Researcher: At the centre of this site sits a phenylalanine, held out on a loop of the target. The target is the tRNA threonylcarbamoyladenosine biosynthesis protein TsaE from Verrucomicrobiota, part of the bacterial machinery that modifies certain tRNAs. The binder is a nanobody, and both chains are numbered sequentially.

Target sequence: MKKILTSEKETREFGAEIAGDLRPGDVLGLMGQLGAGKTHFTQGIVAALGSETAVTSPTFTLVNEYHDGRLPVFHFDFYRMDSPDEVVKIGWDEFLDEPGVVIVEWADKFPELLPDHTTWWKFSMAEDESRVLES
Starting nanobody: EVQLVESGGGLVQPGGSLRLSCAASGRTFDTFQTGWFRQAPGKGRELVASIKVSSGSTYYPDSVEGRFTISRDNAKRMVYLQMNSLRAEDTAVYYCAANVLLSTGRLKDYWGQGTQVTVSS

How does the nanobody meet that phenylalanine?

Modeller: First, a caution: all the structures and binding outcomes here are computed, and none is measured. In the starting model, target Phe60 is surrounded by binder residues Gln33, Phe37, Leu47, Ser50, Ala97 and Asn99. Around it, binder Phe32 and Leu107 cover target Leu62, while binder Lys52 and Arg106 form salt bridges with acidic target residues: Asp82 and Glu86 for the lysine, Glu65 and Glu98 for the arginine.

Researcher: The first round pairs Y59G in CDR2 with A98R in CDR3. What happens?

Modeller: Together they are predicted to impair binding, so the baseline stays. Tyr59 rests against target Tyr79 and Arg80; Gly59 keeps only a slight touch on Arg80. At 98, both alanine and arginine just graze Phe60. Losing the aromatic side chain is a plausible cause, but the pair isn't separated.

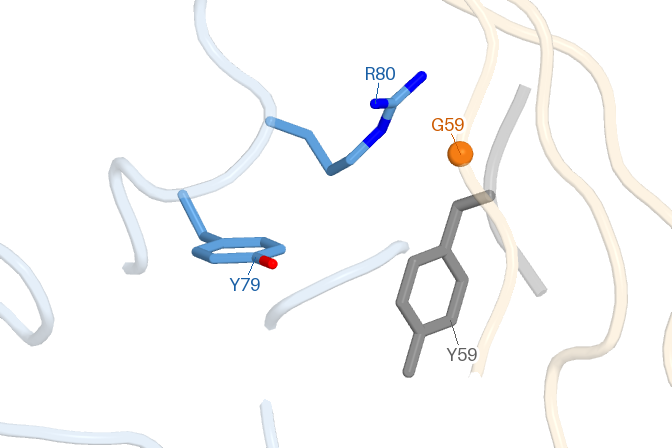
Y59G beside target Tyr79 and Arg80, with the old side chain in gray, the new one in orange and the target's residues in blue. Dashes in these pictures mark polar contacts in a single prediction; a bond that most other predictions lack is treated as absent in the text.

Researcher: Next come T58S in CDR2 and A97K in CDR3.

Modeller: This pair is predicted to bind much more weakly and is dropped. Lys97 still lies against Phe60, as Ala97 does, but Ser58 loses Thr58's faint contact with target Arg80. Nearby, Lys52, Ser57 and Tyr59 lose contacts with Arg80 or Tyr79. Perhaps a long, charged lysine suits the aromatic Phe60 poorly, though neither replacement is tested alone.

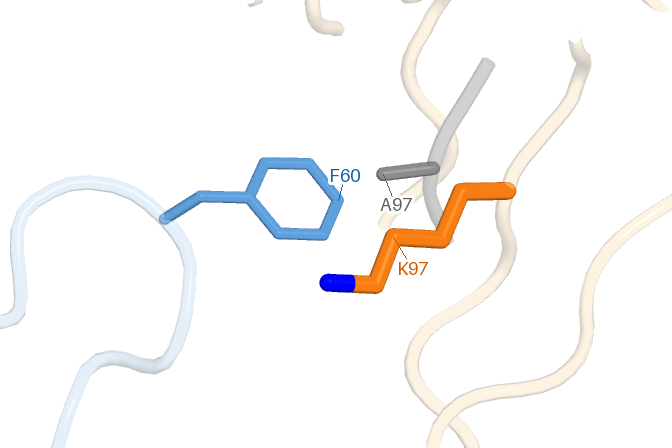
A97K against target Phe60.

Researcher: What about G35L, in CDR1?

Modeller: Binding is predicted to be greatly impaired, and Gly35 stays. Glycine only brushes Phe60, whereas Leu35 packs firmly on it. Meanwhile Gln33, Phe37 and Ser50 lose their packing there, despite new contacts from Ser50 to Arg80 and Lys52 to Glu86. The added bulk probably crowds out those neighbours.

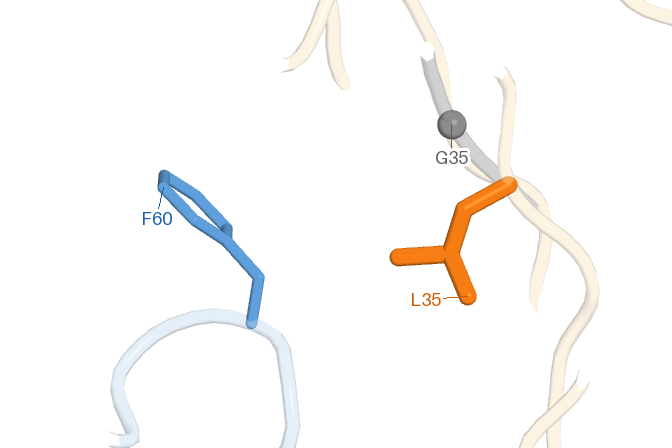
G35L against target Phe60.

Researcher: The following round joins F32I in CDR1 to I51A in CDR2.

Modeller: The double replacement is predicted to bind more weakly, so the baseline holds. Phe32 packs on target Leu62 and Glu86; Ile32 makes only light contact with them. Residue 51 grazes Arg80 before and after. The smaller, non-aromatic side chain at 32 may cover too little surface, but I51A could contribute.

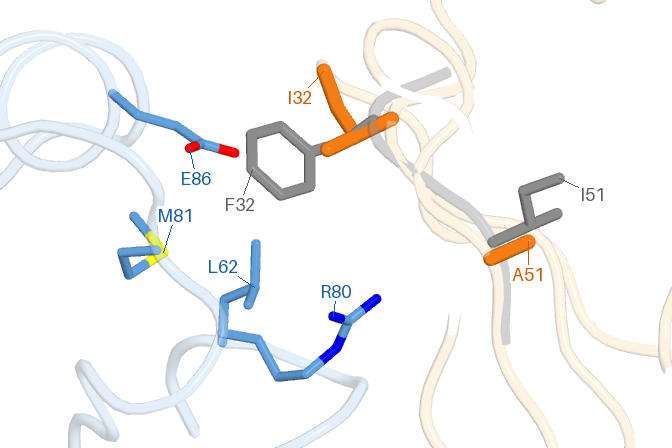
F32I and I51A near target Leu62, Arg80, Met81 and Glu86.

Researcher: Now Q33L, in CDR1.

Modeller: Q33L is predicted to improve binding and joins the baseline. Gln33 packs on Phe60 and its side chain hydrogen-bonds to that residue's backbone. Leu33 gives up the hydrogen bond and packs on both Phe60 and Leu62. Ser50 also gains a hydrogen bond to Arg80, while Lys52 loses packing there. Leucine's nonpolar side chain likely suits these greasy neighbours better than glutamine's amide.

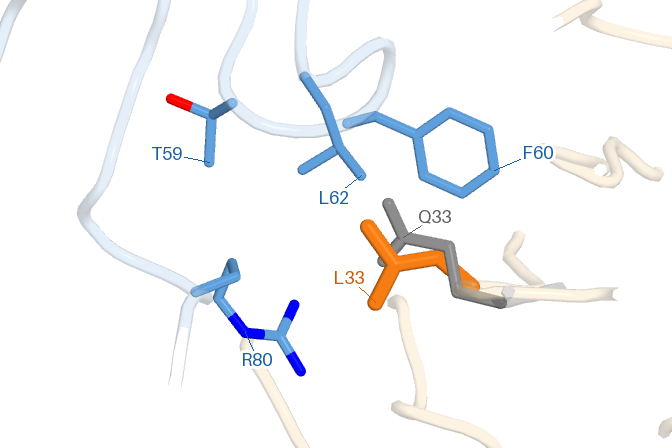
Q33L near target Thr59, Phe60, Leu62 and Arg80.

Researcher: On the baseline with Leu33, what does F32Y do?

Modeller: It is predicted to impair binding, so Phe32 remains. Tyr32 still packs on Leu62 and Met81, and exchanges its packing on Glu86 for a hydrogen bond. Lys52 loses packing on Asp82. The extra hydroxyl may be a poor fit for a largely greasy pocket, even with a partner in reach.

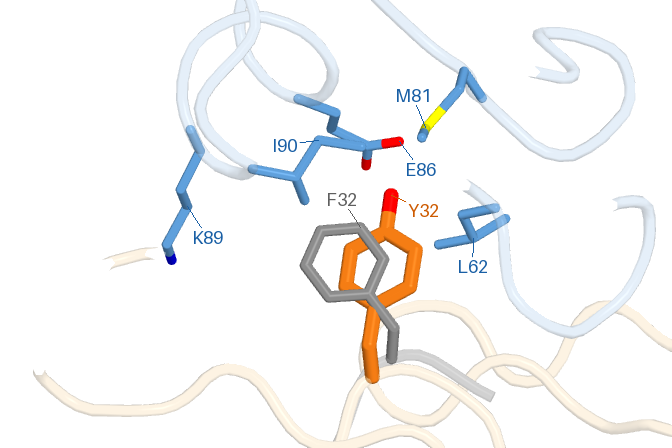
F32Y near target Leu62, Met81, Glu86, Lys89 and Ile90.

Researcher: And S54N, in CDR2?

Modeller: Predicted binding is essentially unchanged, and Ser54 is kept. Serine and asparagine each make only marginal contact with target Glu86. With so little touching the target, a swap between two small polar residues probably has little to act on.

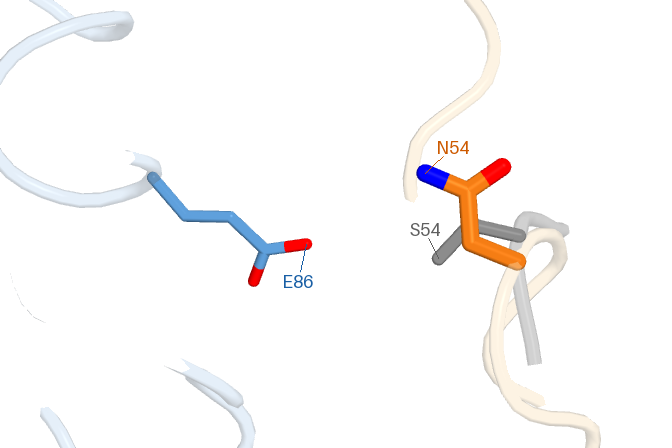
S54N near target Glu86.

Researcher: Then T58I in CDR2 arrives with L107N in CDR3.

Modeller: The pair is predicted to bind more tightly, and both enter the baseline. Residue 58 barely reaches Arg80 either way. Leu107 packs on Leu62 and Ile90; Asn107 keeps Ile90 and adds a side-chain hydrogen bond to the backbone of Thr61. The backbones of binder Gly105 and target Gly91 also pair. In exchange, Leu33 loses packing on Leu62, Lys52 on Asp82 and Leu101 on Lys89. Asparagine's ability to hydrogen-bond with exposed backbone may help, but T58I can't be ruled out as a contributor.

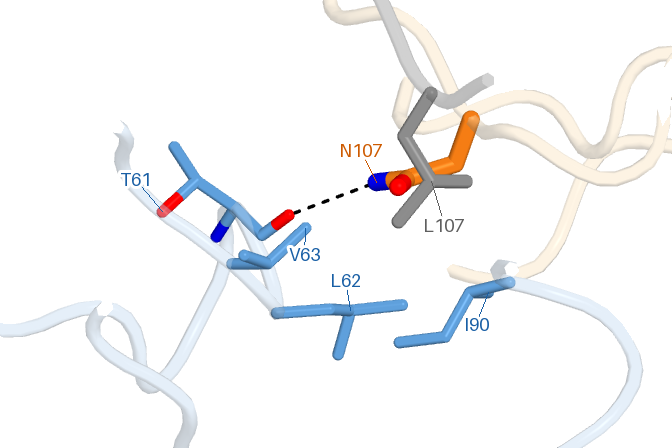
L107N near target Thr61, Leu62, Val63 and Ile90.

Researcher: F32W and A97V come next, as a pair.

Modeller: They are predicted to bind far more weakly and are left out. The model doesn't settle on a reliable placement for this variant, so there are no new contacts to interpret. In the baseline, Phe32 packs on Leu62, Met81 and Glu86, and Ala97 on Phe60. Both replacements are larger, so crowding is possible, but neither can be blamed individually.

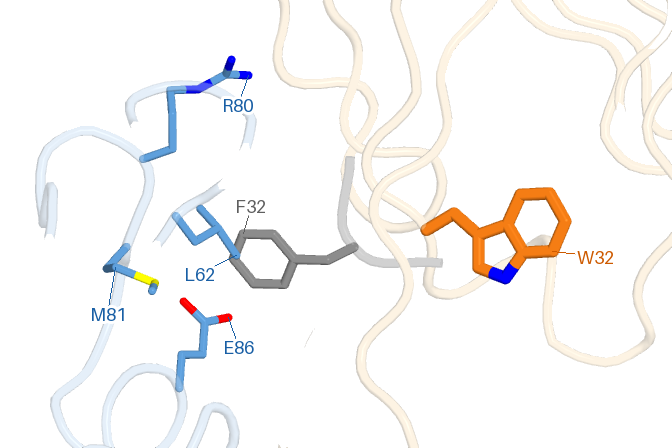
F32W laid onto the earlier design's pose, near target Leu62, Arg80, Met81 and Glu86.

Researcher: F32Y returns, now with Leu33, Ile58 and Asn107 in place. Does the new background matter?

Modeller: The replacement is again predicted to impair binding, this time severely, so Phe32 stays. Tyr32 packs on Leu62 and hydrogen-bonds to Glu86, but loses Met81. Arg106 gains a salt bridge with Glu65, while Asn107 loses its packing on Ile90. The added hydroxyl again looks unwelcome; the contacts don't explain why the penalty is larger here.

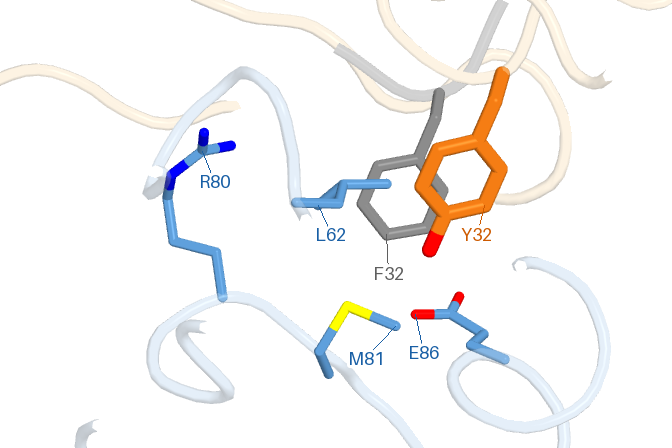
F32Y on the later baseline, near target Leu62, Arg80, Met81 and Glu86.

Researcher: What does R106I in CDR3 do?

Modeller: A large loss of binding is predicted, and Arg106 is retained. It packs on target Phe95 and forms a salt bridge with Glu98. For Ile106 the model gives no trustworthy placement. Isoleucine has no charge to offer this acidic patch, which is the likeliest reason.

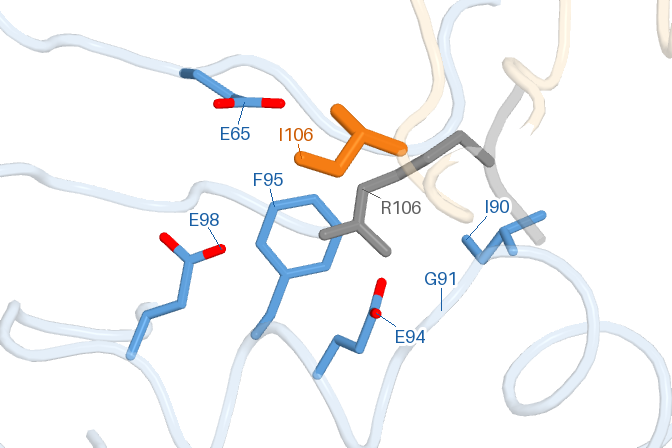
R106I near target Glu65, Ile90, Gly91, Glu94, Phe95 and Glu98.

Researcher: Back in CDR1, L33I exchanges one greasy residue for another.

Modeller: It is predicted to bind much more weakly, so Leu33 stays. Leu33 packs on Phe60 and Arg80; Ile33 keeps only Phe60. Arg106 gains a salt bridge with Glu65, yet the prediction still falls. Since the two side chains are similar in size and greasiness, shape probably matters here.

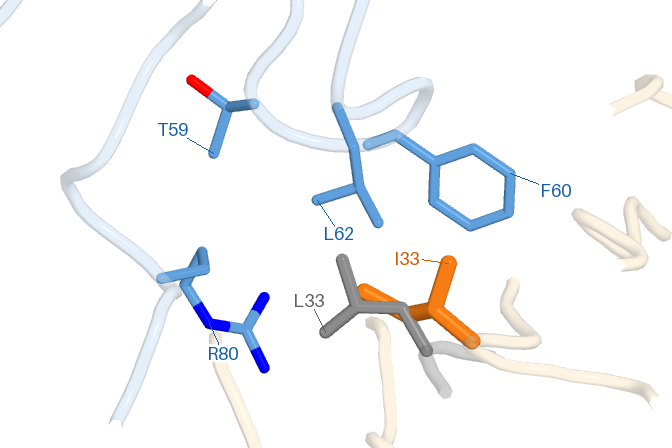
L33I near target Thr59, Phe60, Leu62 and Arg80.

Researcher: And L33S, at the same position?

Modeller: Binding is predicted to suffer badly, and the baseline is unchanged. No dependable pose emerges, so Ser33's contacts can't be read. Serine is small and polar, and probably can't replace leucine's packing on Phe60 and Arg80.

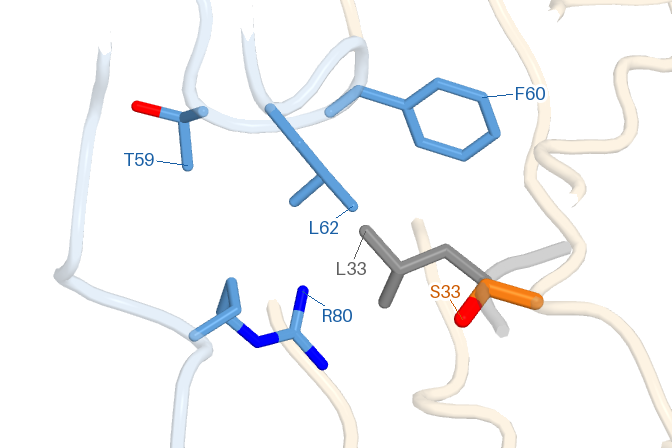
L33S laid onto the earlier design's pose, near target Thr59, Phe60, Leu62 and Arg80.

Researcher: Next is G105E, in CDR3.

Modeller: G105E is predicted to weaken binding greatly, so glycine remains. The backbone pairing between Gly105 and target Gly91 disappears, and Glu105 finds no stable contact of its own. Arg106 gains a salt bridge with Glu65, without rescuing the prediction. A bulky side chain probably prevents the close approach that glycine allows.

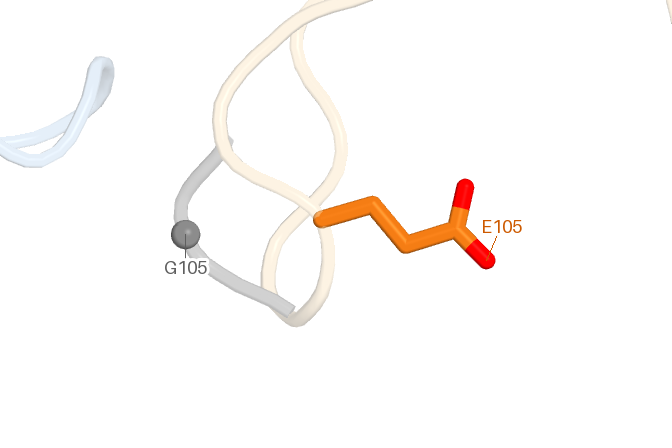
G105E, with the old binder laid onto the new pose and no target residue close enough to be drawn.

Researcher: What about D109V, also in CDR3?

Modeller: It is predicted to improve binding and is carried forward. Asp109 packs on Thr61 alone; Val109 packs on both Thr61 and Phe60. A nonpolar side chain likely sits more comfortably beside the phenylalanine than a charged one.

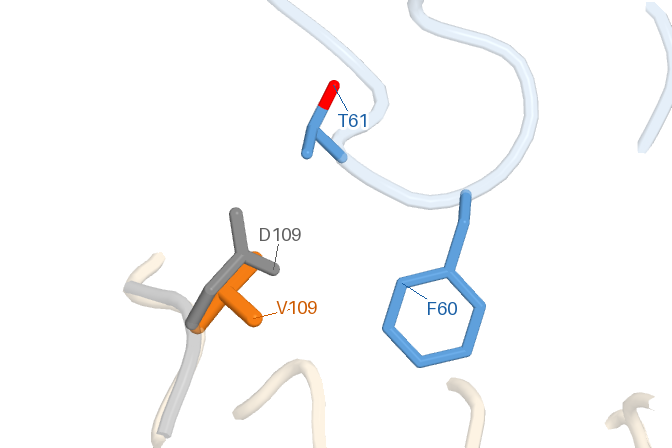
D109V near target Phe60 and Thr61.

Researcher: Which design stands at the end?

Modeller: The one carrying Q33L + T58I + L107N + D109V, predicted to bind far more tightly than the start, with a confidently modelled interface.

Final design: EVQLVESGGGLVQPGGSLRLSCAASGRTFDTFLTGWFRQAPGKGRELVASIKVSSGSIYYPDSVEGRFTISRDNAKRMVYLQMNSLRAEDTAVYYCAANVLLSTGRNKVYWGQGTQVTVSS

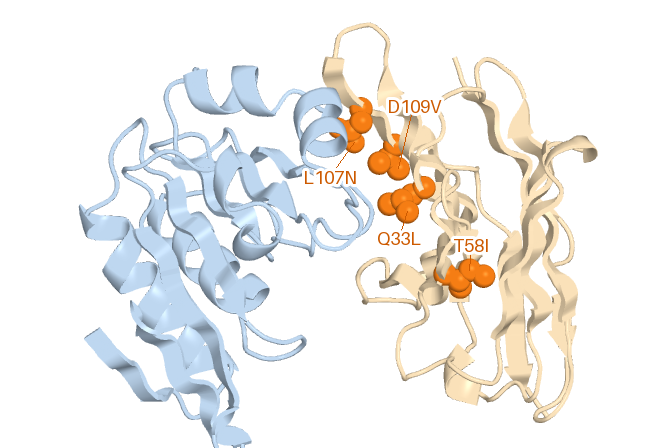
The whole final complex, with the target in pale blue, the binder in pale orange and the side chains changed from the start as orange spheres.

Researcher: What does this target want from a binder?

Modeller: Around target Phe60, the predictions favor snug, nonpolar packing: leucine at 33, where glutamine, isoleucine and serine all do worse, and valine rather than aspartate at 109. Glycine at 35 leaves room for its neighbours. Alanine at 97 also looks suitable, though lysine and valine are tried there only alongside other replacements.

Beside Leu62, Met81 and Glu86, they favor phenylalanine at 32. Tyrosine fails alone on two baselines; isoleucine and tryptophan fail only in pairs. Facing Glu65 and Glu98, position 106 needs a positive charge, and arginine supplies it. Lys52 plays a similar part with Asp82 and Glu86, though it is never varied. Near Gly91, glycine at 105 lets the backbones pair, and asparagine at 107 can reach the backbone of Thr61, with its benefit still tied to T58I.

What to avoid is bulk at 35 or 105, a hydroxyl added at 32, and the loss of arginine's charge at 106.